Design review of a minibinder against a Chloroflexota ABM domain protein

The target is an ABM domain-containing protein from a Chloroflexota bacterium.

Target sequence: MTGRVTVFFEANPERRARLLELLRADAEGSPAEPGNVCFRVSQDIVDSDRFVICEDWESREALHEHFEQDYAKAVKAAFTDPQLITGFDTWFAGEGA

Starting binder: DSYFYLKIRYDVENGIFYVRVGDKEFYFIKDKDGDLKLLGHDDDDDDDDLLEYIRKLIKLLFN

Backbone model:
């Protein structure tokens, strides 16, 4: 197992519905990708503007291939778009230096 | 066989990535062209390989 990513993030409340559309596409497509071990998006039961993505990939190459998909590019762009996401905090564990 | 753990936080107001690896912290800012520039770090031991790994990871995941 060479890459685990956990992203906690907060939606802009005014654009949460749009962010959910992007997240849903990512969550529907990603589990079918070669090398995906796990891909889940969860919404907090106390604060509906808070989310977590849990990802697990067999290799760094599988993760690179993931970001060639349109749905993955859309979510990646959202993480630095304050119109969609107002902050995030990520843990990554993987092989490397 | 190395396996390590990173925490990445993004400050949307200032456009700064804060990265912690063990007891080391790194600070990157996305410039107007979208490139990640190292603002600084609190480690006096240079580890160019680790720095490049972090930069590539941020680009892969968030840039």
């Amino acid at each position: 197992m060479t890459g685990r990513v956990t992203v906690f993030f907060e939606a802009n409340p005014e654009r949460r519905a749009r962010l959910l559309e992007l997240l849903r596409a990512d969550a529907e497509g990603s589990p079918a990708e070669p090398g995906n071990v796990c891909f889940r998006v969860s919404q907090d039961i106390v604060d509906s503007d808070r989310f977590v993505i849990c990802e697990d990939w067999e290799s760094r190459e599988a993760l690179h291939e993931h970001f060639e998909q349109d749905y993955a590019k859309a979510v990646k762009a959202a993480f630095t778009d304050p119109q969609l996401i107002t902050g995030f905090d990520t843990w990554f564990a993987g092989e490397g230096a | 066989d190395s396996y390590f753990y990173l925490k990445i936080r993004y400050d949307v107001e200032n456009g700064i990535f804060y990265v912690r690896v063990g007891d080391k912290e790194f600070y990157f800012i996305k410039d107007k062209d979208g490139d990640l520039k190292l603002l600084g770090h609190d480690d006096d031991d240079d580890d160019d390989d680790l720095l490049e790994y972090i930069r590539k990871l941020i680009k892969l995941l968030f840039n």

Every structure and every effect on binding described here is a computational prediction, not a measurement.

Step 1. With L60Y, predicted affinity falls steeply relative to the template, the best design so far and at this point the starting binder. L60, in the binder's helix, rests against target L63, H64 and F67, and its backbone hydrogen bonds to target K76. The variant cannot be placed reliably on the target. A larger, rigid phenol ring may not fit where leucine does, and L60 stays.

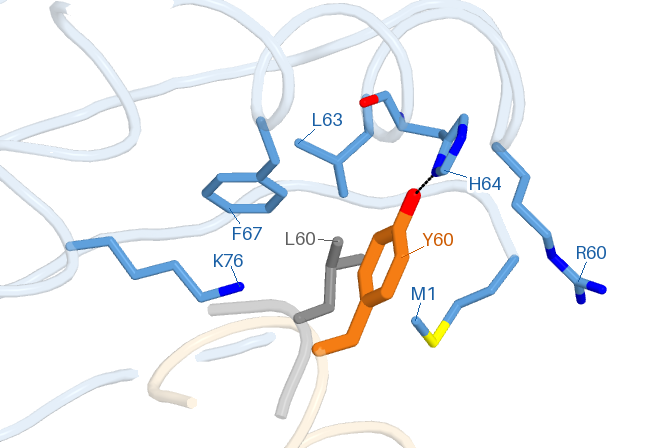
L60Y near target L63, H64, F67 and K76, with the old side chain gray, the new one orange and target residues blue. The close-ups each come from a single predicted structure, whose polar contacts are dashed; some don't hold up in repeat predictions, and the text doesn't count them.

Step 2. Carrying K7R, the binder is predicted to bind more strongly than the template. In the binder's first strand, K7 forms a salt bridge with target D89 and lies against W91. Arginine keeps both interactions and fits more closely against D89, plausibly because its flat guanidinium group pairs well with a carboxylate. K7R enters the template.

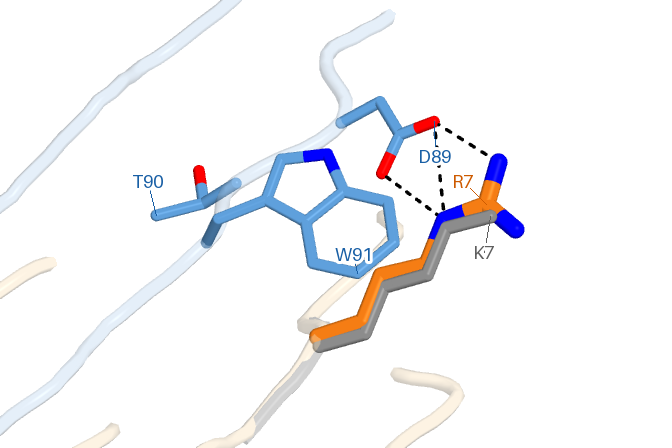
K7R beside target D89, T90 and W91.

Step 3. In a word, the prediction for V12Y/Y53F is better. V12, in the loop after the binder's first strand, touches only target P82 and T86. Tyrosine spreads across F79, T80, P82 and I85 through F88, and hydrogen bonds to the backbone of F79 and I85. In the helix, Y53F gives up hydrogen bonds to target R60 and the E95 backbone, keeps G96 and gains F92. Elsewhere, binder Y10 loses its backbone bond to target F88, and binder F17 eases away from that residue. The filled site around Y12 is an attractive explanation, but neither substitution is tested alone. Both are carried forward.

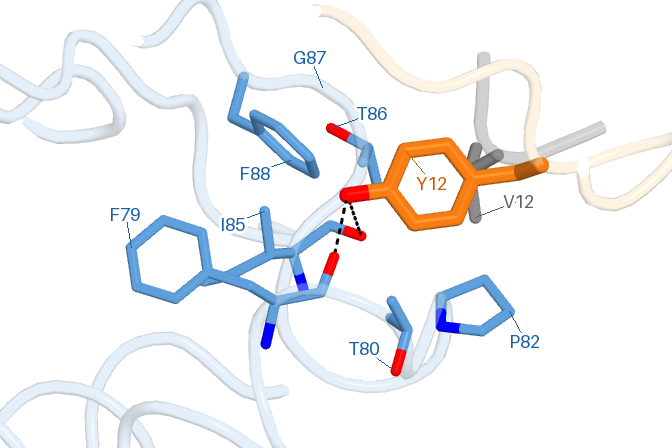
V12Y among target F79, T80, P82 and I85 through F88.

Step 4. Carrying F4N, the binder forms a modelled interaction that is weaker than the template's. F4, early in the first strand, makes a backbone hydrogen bond with target G94 and covers G96. Asparagine does neither and only grazes A93. Binder S2 also loses its backbone bond to target G96, and binder Y3 its contact with A93. The ring seems to help hold this end of the strand in place, and F4 is retained.

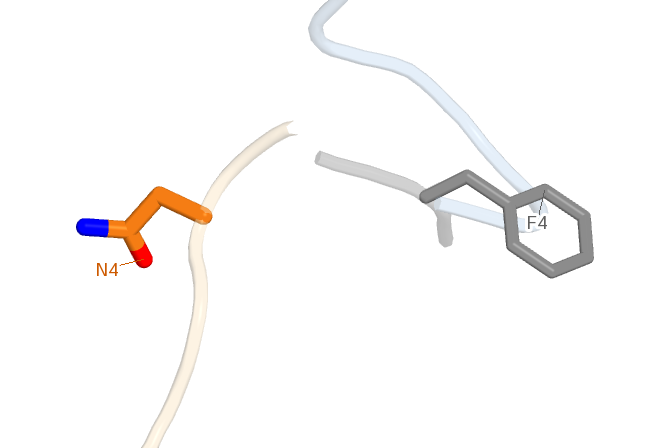
F4N with the old binder laid onto the new pose, and no target residue near enough to be drawn.

Step 5. For F62M, predicted affinity drops below the template's. F62, at the end of the binder's helix, nestles against target F79, F88 and T90, whereas methionine reaches only F88. The backbone bond from binder K59 to target K76 also goes, as does the contact of binder Y5 with target W91. Hydrophobicity alone appears insufficient at this aromatic patch, where a broad ring covers more than a thin, flexible chain. The template is unchanged.

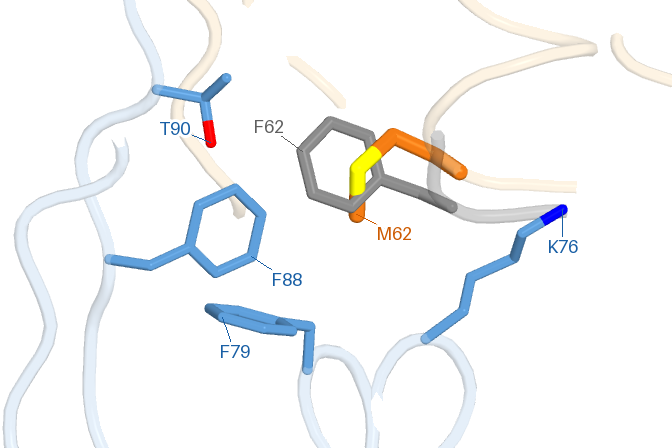
F62M with target K76, F79, F88 and T90.

Step 6. Carrying Y3W/L57K, the binder is expected to be much weaker than the template. On the first strand, tryptophan keeps the contacts of Y3 with target A93, G94 and E95 and adds M1. In the helix, lysine still touches target F92 as L57 did, but brings a positive charge near target R60. Repulsion and the cost of partly burying that charge are plausible causes, though the tryptophan cannot be cleared. Neither substitution is kept.

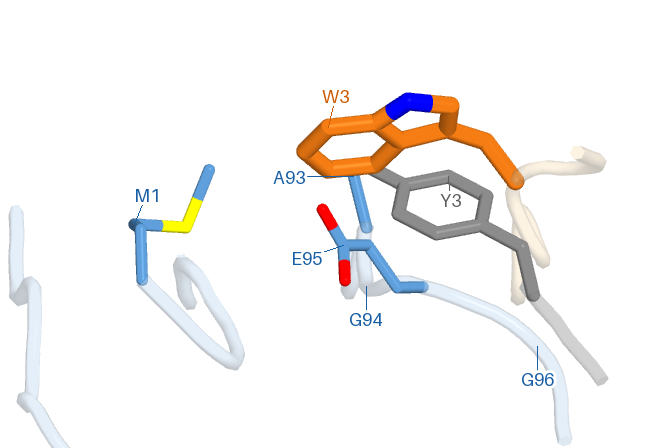
Y3W near target M1 and A93 through G96.

Step 7. Summed up briefly, Y3H/F17L/F53Y/N63A is predicted to be far worse. Histidine at binder position 3 keeps target E95 but loses A93 and G94. Tyrosine at 53 touches F92, loses G96 and does not recover the hydrogen bonds it made in the starting design. F17L, in the second strand, and N63A, at the C-terminus, alter only glancing contacts. Binder F4 gains contacts with target F92, G94 and E95, but binder F62 leaves F79 and binder K59 loses its bond to K76. No single substitution can be blamed, and the set is dropped.

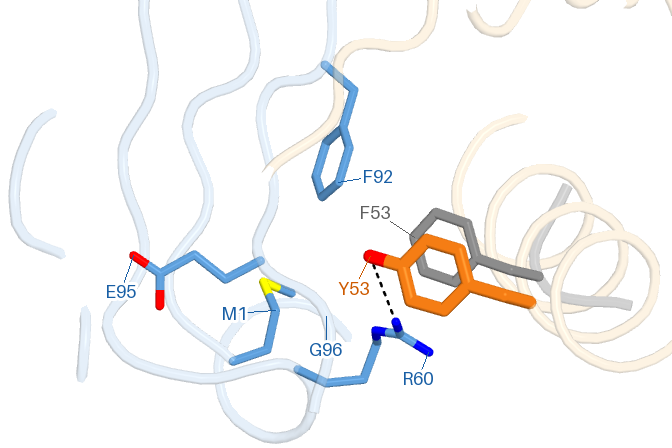
F53Y near target M1, R60, F92, E95 and G96.

Step 8. Carrying F4Q/Y5I/Y10L/F17L, the binder forms a far weaker predicted interaction than the template. These substitutions remove the binder's aromatic rings from target G96 (F4), W91 and A93 (Y5), and T80 and F88 (Y10 and, marginally, F17). No dependable bound structure emerges, so the new contacts are unknown. F4Q resembles the polar substitution of step 4, but the combined loss of rings could also matter. The template stands.

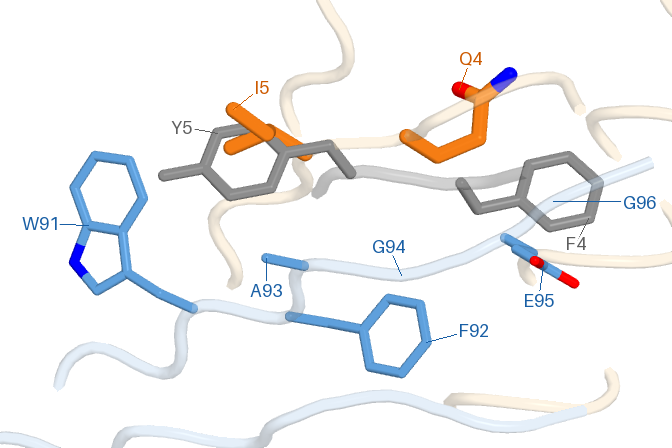
F4Q and Y5I along target W91 through G96.

Step 9. With N63V, predicted affinity stays about level. The binder's last residue only brushes target K76, whether it is asparagine or valine. A side chain this peripheral probably has little to gain from becoming hydrophobic. The template keeps N63.

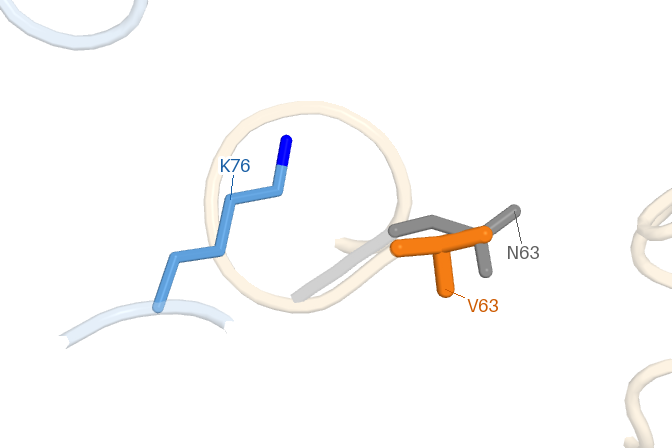
N63V beside target K76.

Step 10. Carrying S2D/Y10M/L60F/F62R, the binder is probably far weaker than the template, and the prediction settles on no reliable complex. Binder S2 had a backbone bond to target G96, and binder Y10 lay against T80 and F88. In the helix, L60F puts a ring at the site facing target L63, H64 and F67, while F62R puts a charge at the site facing F79 and F88. The helix substitutions echo steps 1 and 5, but their share cannot be separated. None is adopted.

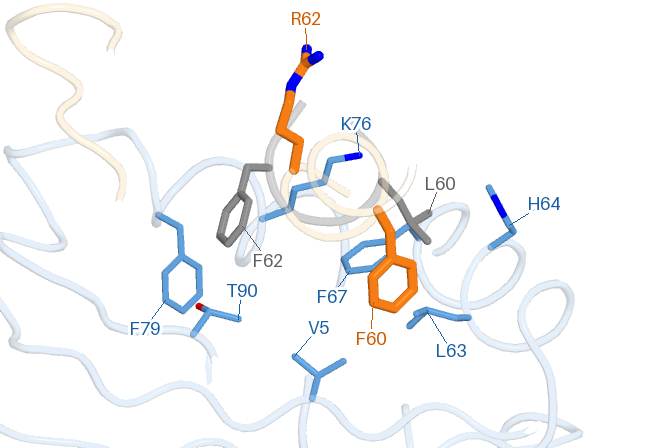
L60F and F62R, with the variant laid onto the earlier design's pose, near target L63, H64, F67, K76, F79 and T90.

Step 11. The computed verdict on S2N/L6Y/Y12I/L60E is much worse. Besides altering binder S2 next to target G96, the set enlarges L6, which pairs with and rests against target F92. It also removes the ring and hydroxyl of binder Y12 and puts an acid in the largely hydrophobic site of binder L60. Several of these could be disruptive, and without a trustworthy bound structure they cannot be told apart. The set is discarded.

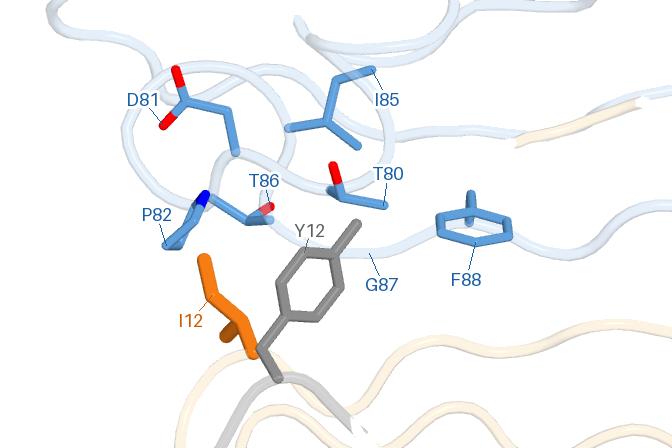
Y12I near target T80, D81, P82 and I85 through F88.

Step 12. Carrying I8L, the binder makes a weaker modelled interaction than the template. Binder I8, in the middle of the first strand, forms a backbone hydrogen bond with target T90. Leucine keeps that bond and adds contact with F88, so the contacts do not explain the decline. One possibility is that beta-branched isoleucine supports the strand conformation better. I8 remains.

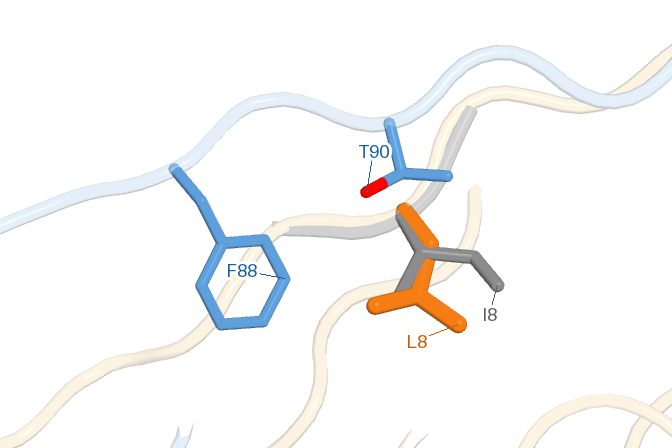
I8L beside target F88 and T90.

Step 13. For Y3S/Y12F, predicted affinity falls sharply. Serine at binder position 3 only skims target G94 and E95 and loses A93. Phenylalanine at 12 touches the same target residues as tyrosine but, lacking the hydroxyl, cannot bond to the backbone of F79 and I85. Binder F4 shifts toward target F92 and G94, and both it and binder F53 leave G96. The missing ring at 3 and the missing hydroxyl at 12 are both credible causes. Both tyrosines stay.

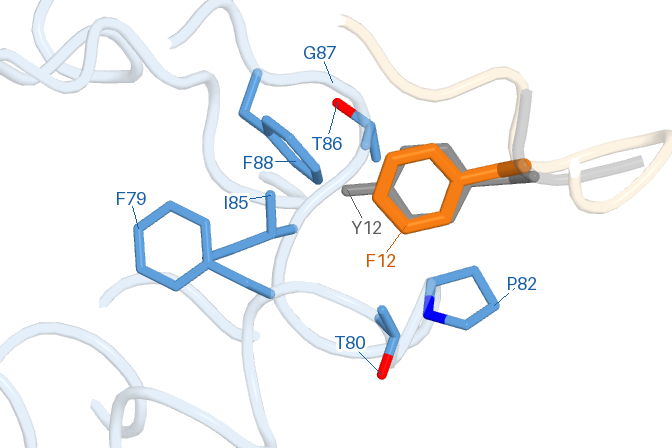
Y12F among target F79, T80, P82 and I85 through F88.

Step 14. Carrying F62K, the binder is expected to bind far more weakly than the template. The ring that met target F79, F88 and T90 becomes a flexible, charged chain, and no credible placement on the target remains. Together with the milder loss for methionine, this suggests that the site prefers a ring and tolerates a positive charge poorly. F62 is retained.

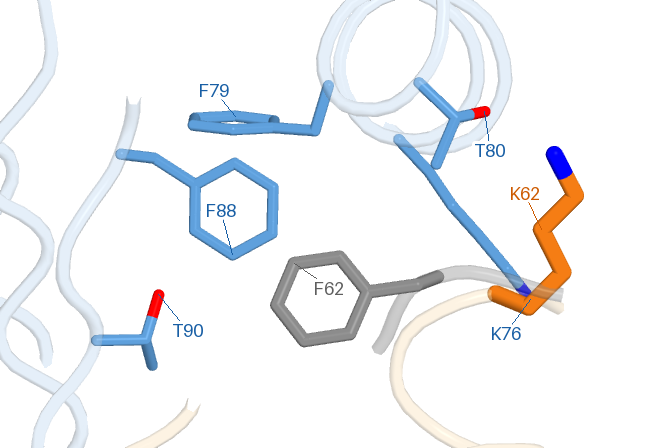
F62K, with the variant laid onto the earlier design's pose, near target K76, F79, T80, F88 and T90.

Step 15. In one word, F4Y/Y5I/R9Q/N63V is predicted to be better. Binder Y4 preserves the backbone bond to target G94 and the contact with G96. I5 gives up the tyrosine's hold on target W91 and A93, and only grazes F92 and A93. Q9 touches target D89 as arginine did, V63 remains marginal at K76, and binder F17 settles against target T80. These contacts do not clearly explain the gain. N63V was neutral alone, which points tentatively to the strand substitutions, and Y5I is evidently tolerated here despite its presence in step 8. The whole set enters the template.

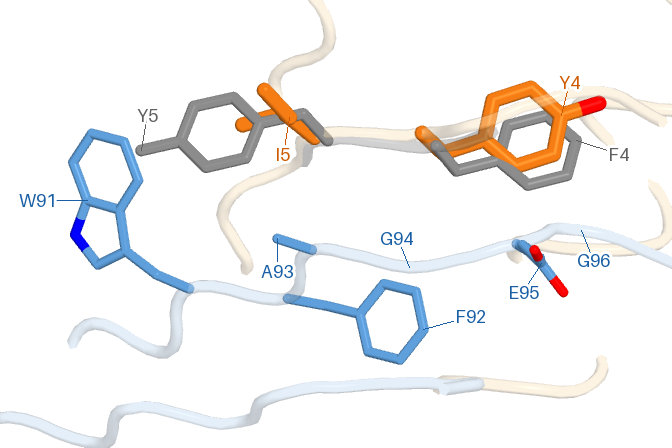
F4Y and Y5I along target W91 through G96.

Step 16. Carrying Y10F, the binder forms a predicted interaction that roughly matches the template's. Either ring at binder position 10 lies against target T80 and F88, so the hydroxyl seems dispensable. Binder Y12 loses its bond to the target I85 backbone, with no evident cost. The template keeps Y10.

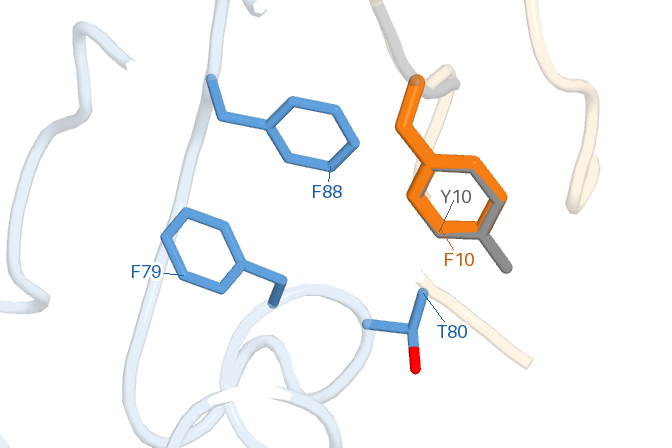
Y10F beside target F79, T80 and F88.

The best design overall is the template from step 15, which carries F4Y/Y5I/K7R/R9Q/V12Y/Y53F/N63V. It is predicted to bind far better than the starting binder, with a confidently modelled interface.

Final binder: DSYYILRIQYDYENGIFYVRVGDKEFYFIKDKDGDLKLLGHDDDDDDDDLLEFIRKLIKLLFV

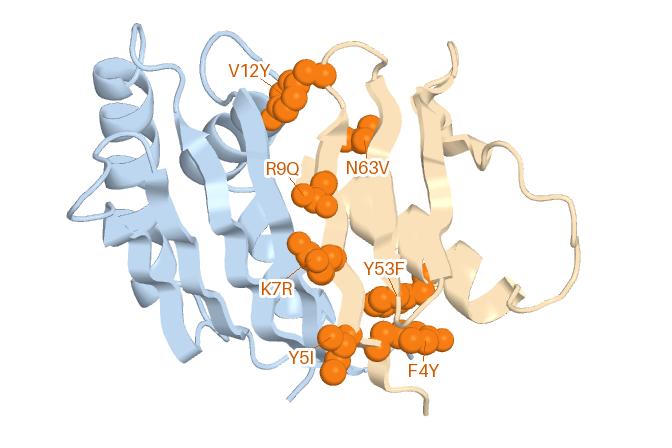
The final complex, with the target pale blue, the binder pale orange and side chains that differ from the start as orange spheres.

The predictions favor a binder whose first strand pairs with the target backbone at T90, F92, G94 and G96. Along that strand, they prefer an aromatic ring at binder position 4 over target G96, arginine at 7 against D89 and W91, and isoleucine at 8. Either tyrosine or phenylalanine serves at 10. They also favor tyrosine at 12, filling the site between target F79 and F88 and bonding to its backbone, and the retention of Y3 and L6, although these positions change only in combination with others.

On the binder's helix, the predictions favor hydrophobic side chains of the right shape: leucine at 60 against target L63, H64 and F67, and phenylalanine at 62 against F79, F88 and T90. F53 and L57 beside target F92 are supported less directly. Binder position 63 appears permissive, and 5 and 9 accept isoleucine and glutamine in the final context. The clearest things to avoid are a small polar residue at 4, leucine at 8, tyrosine at 60, and methionine or lysine at 62. A positive charge at binder position 57, next to target R60, is also suspect.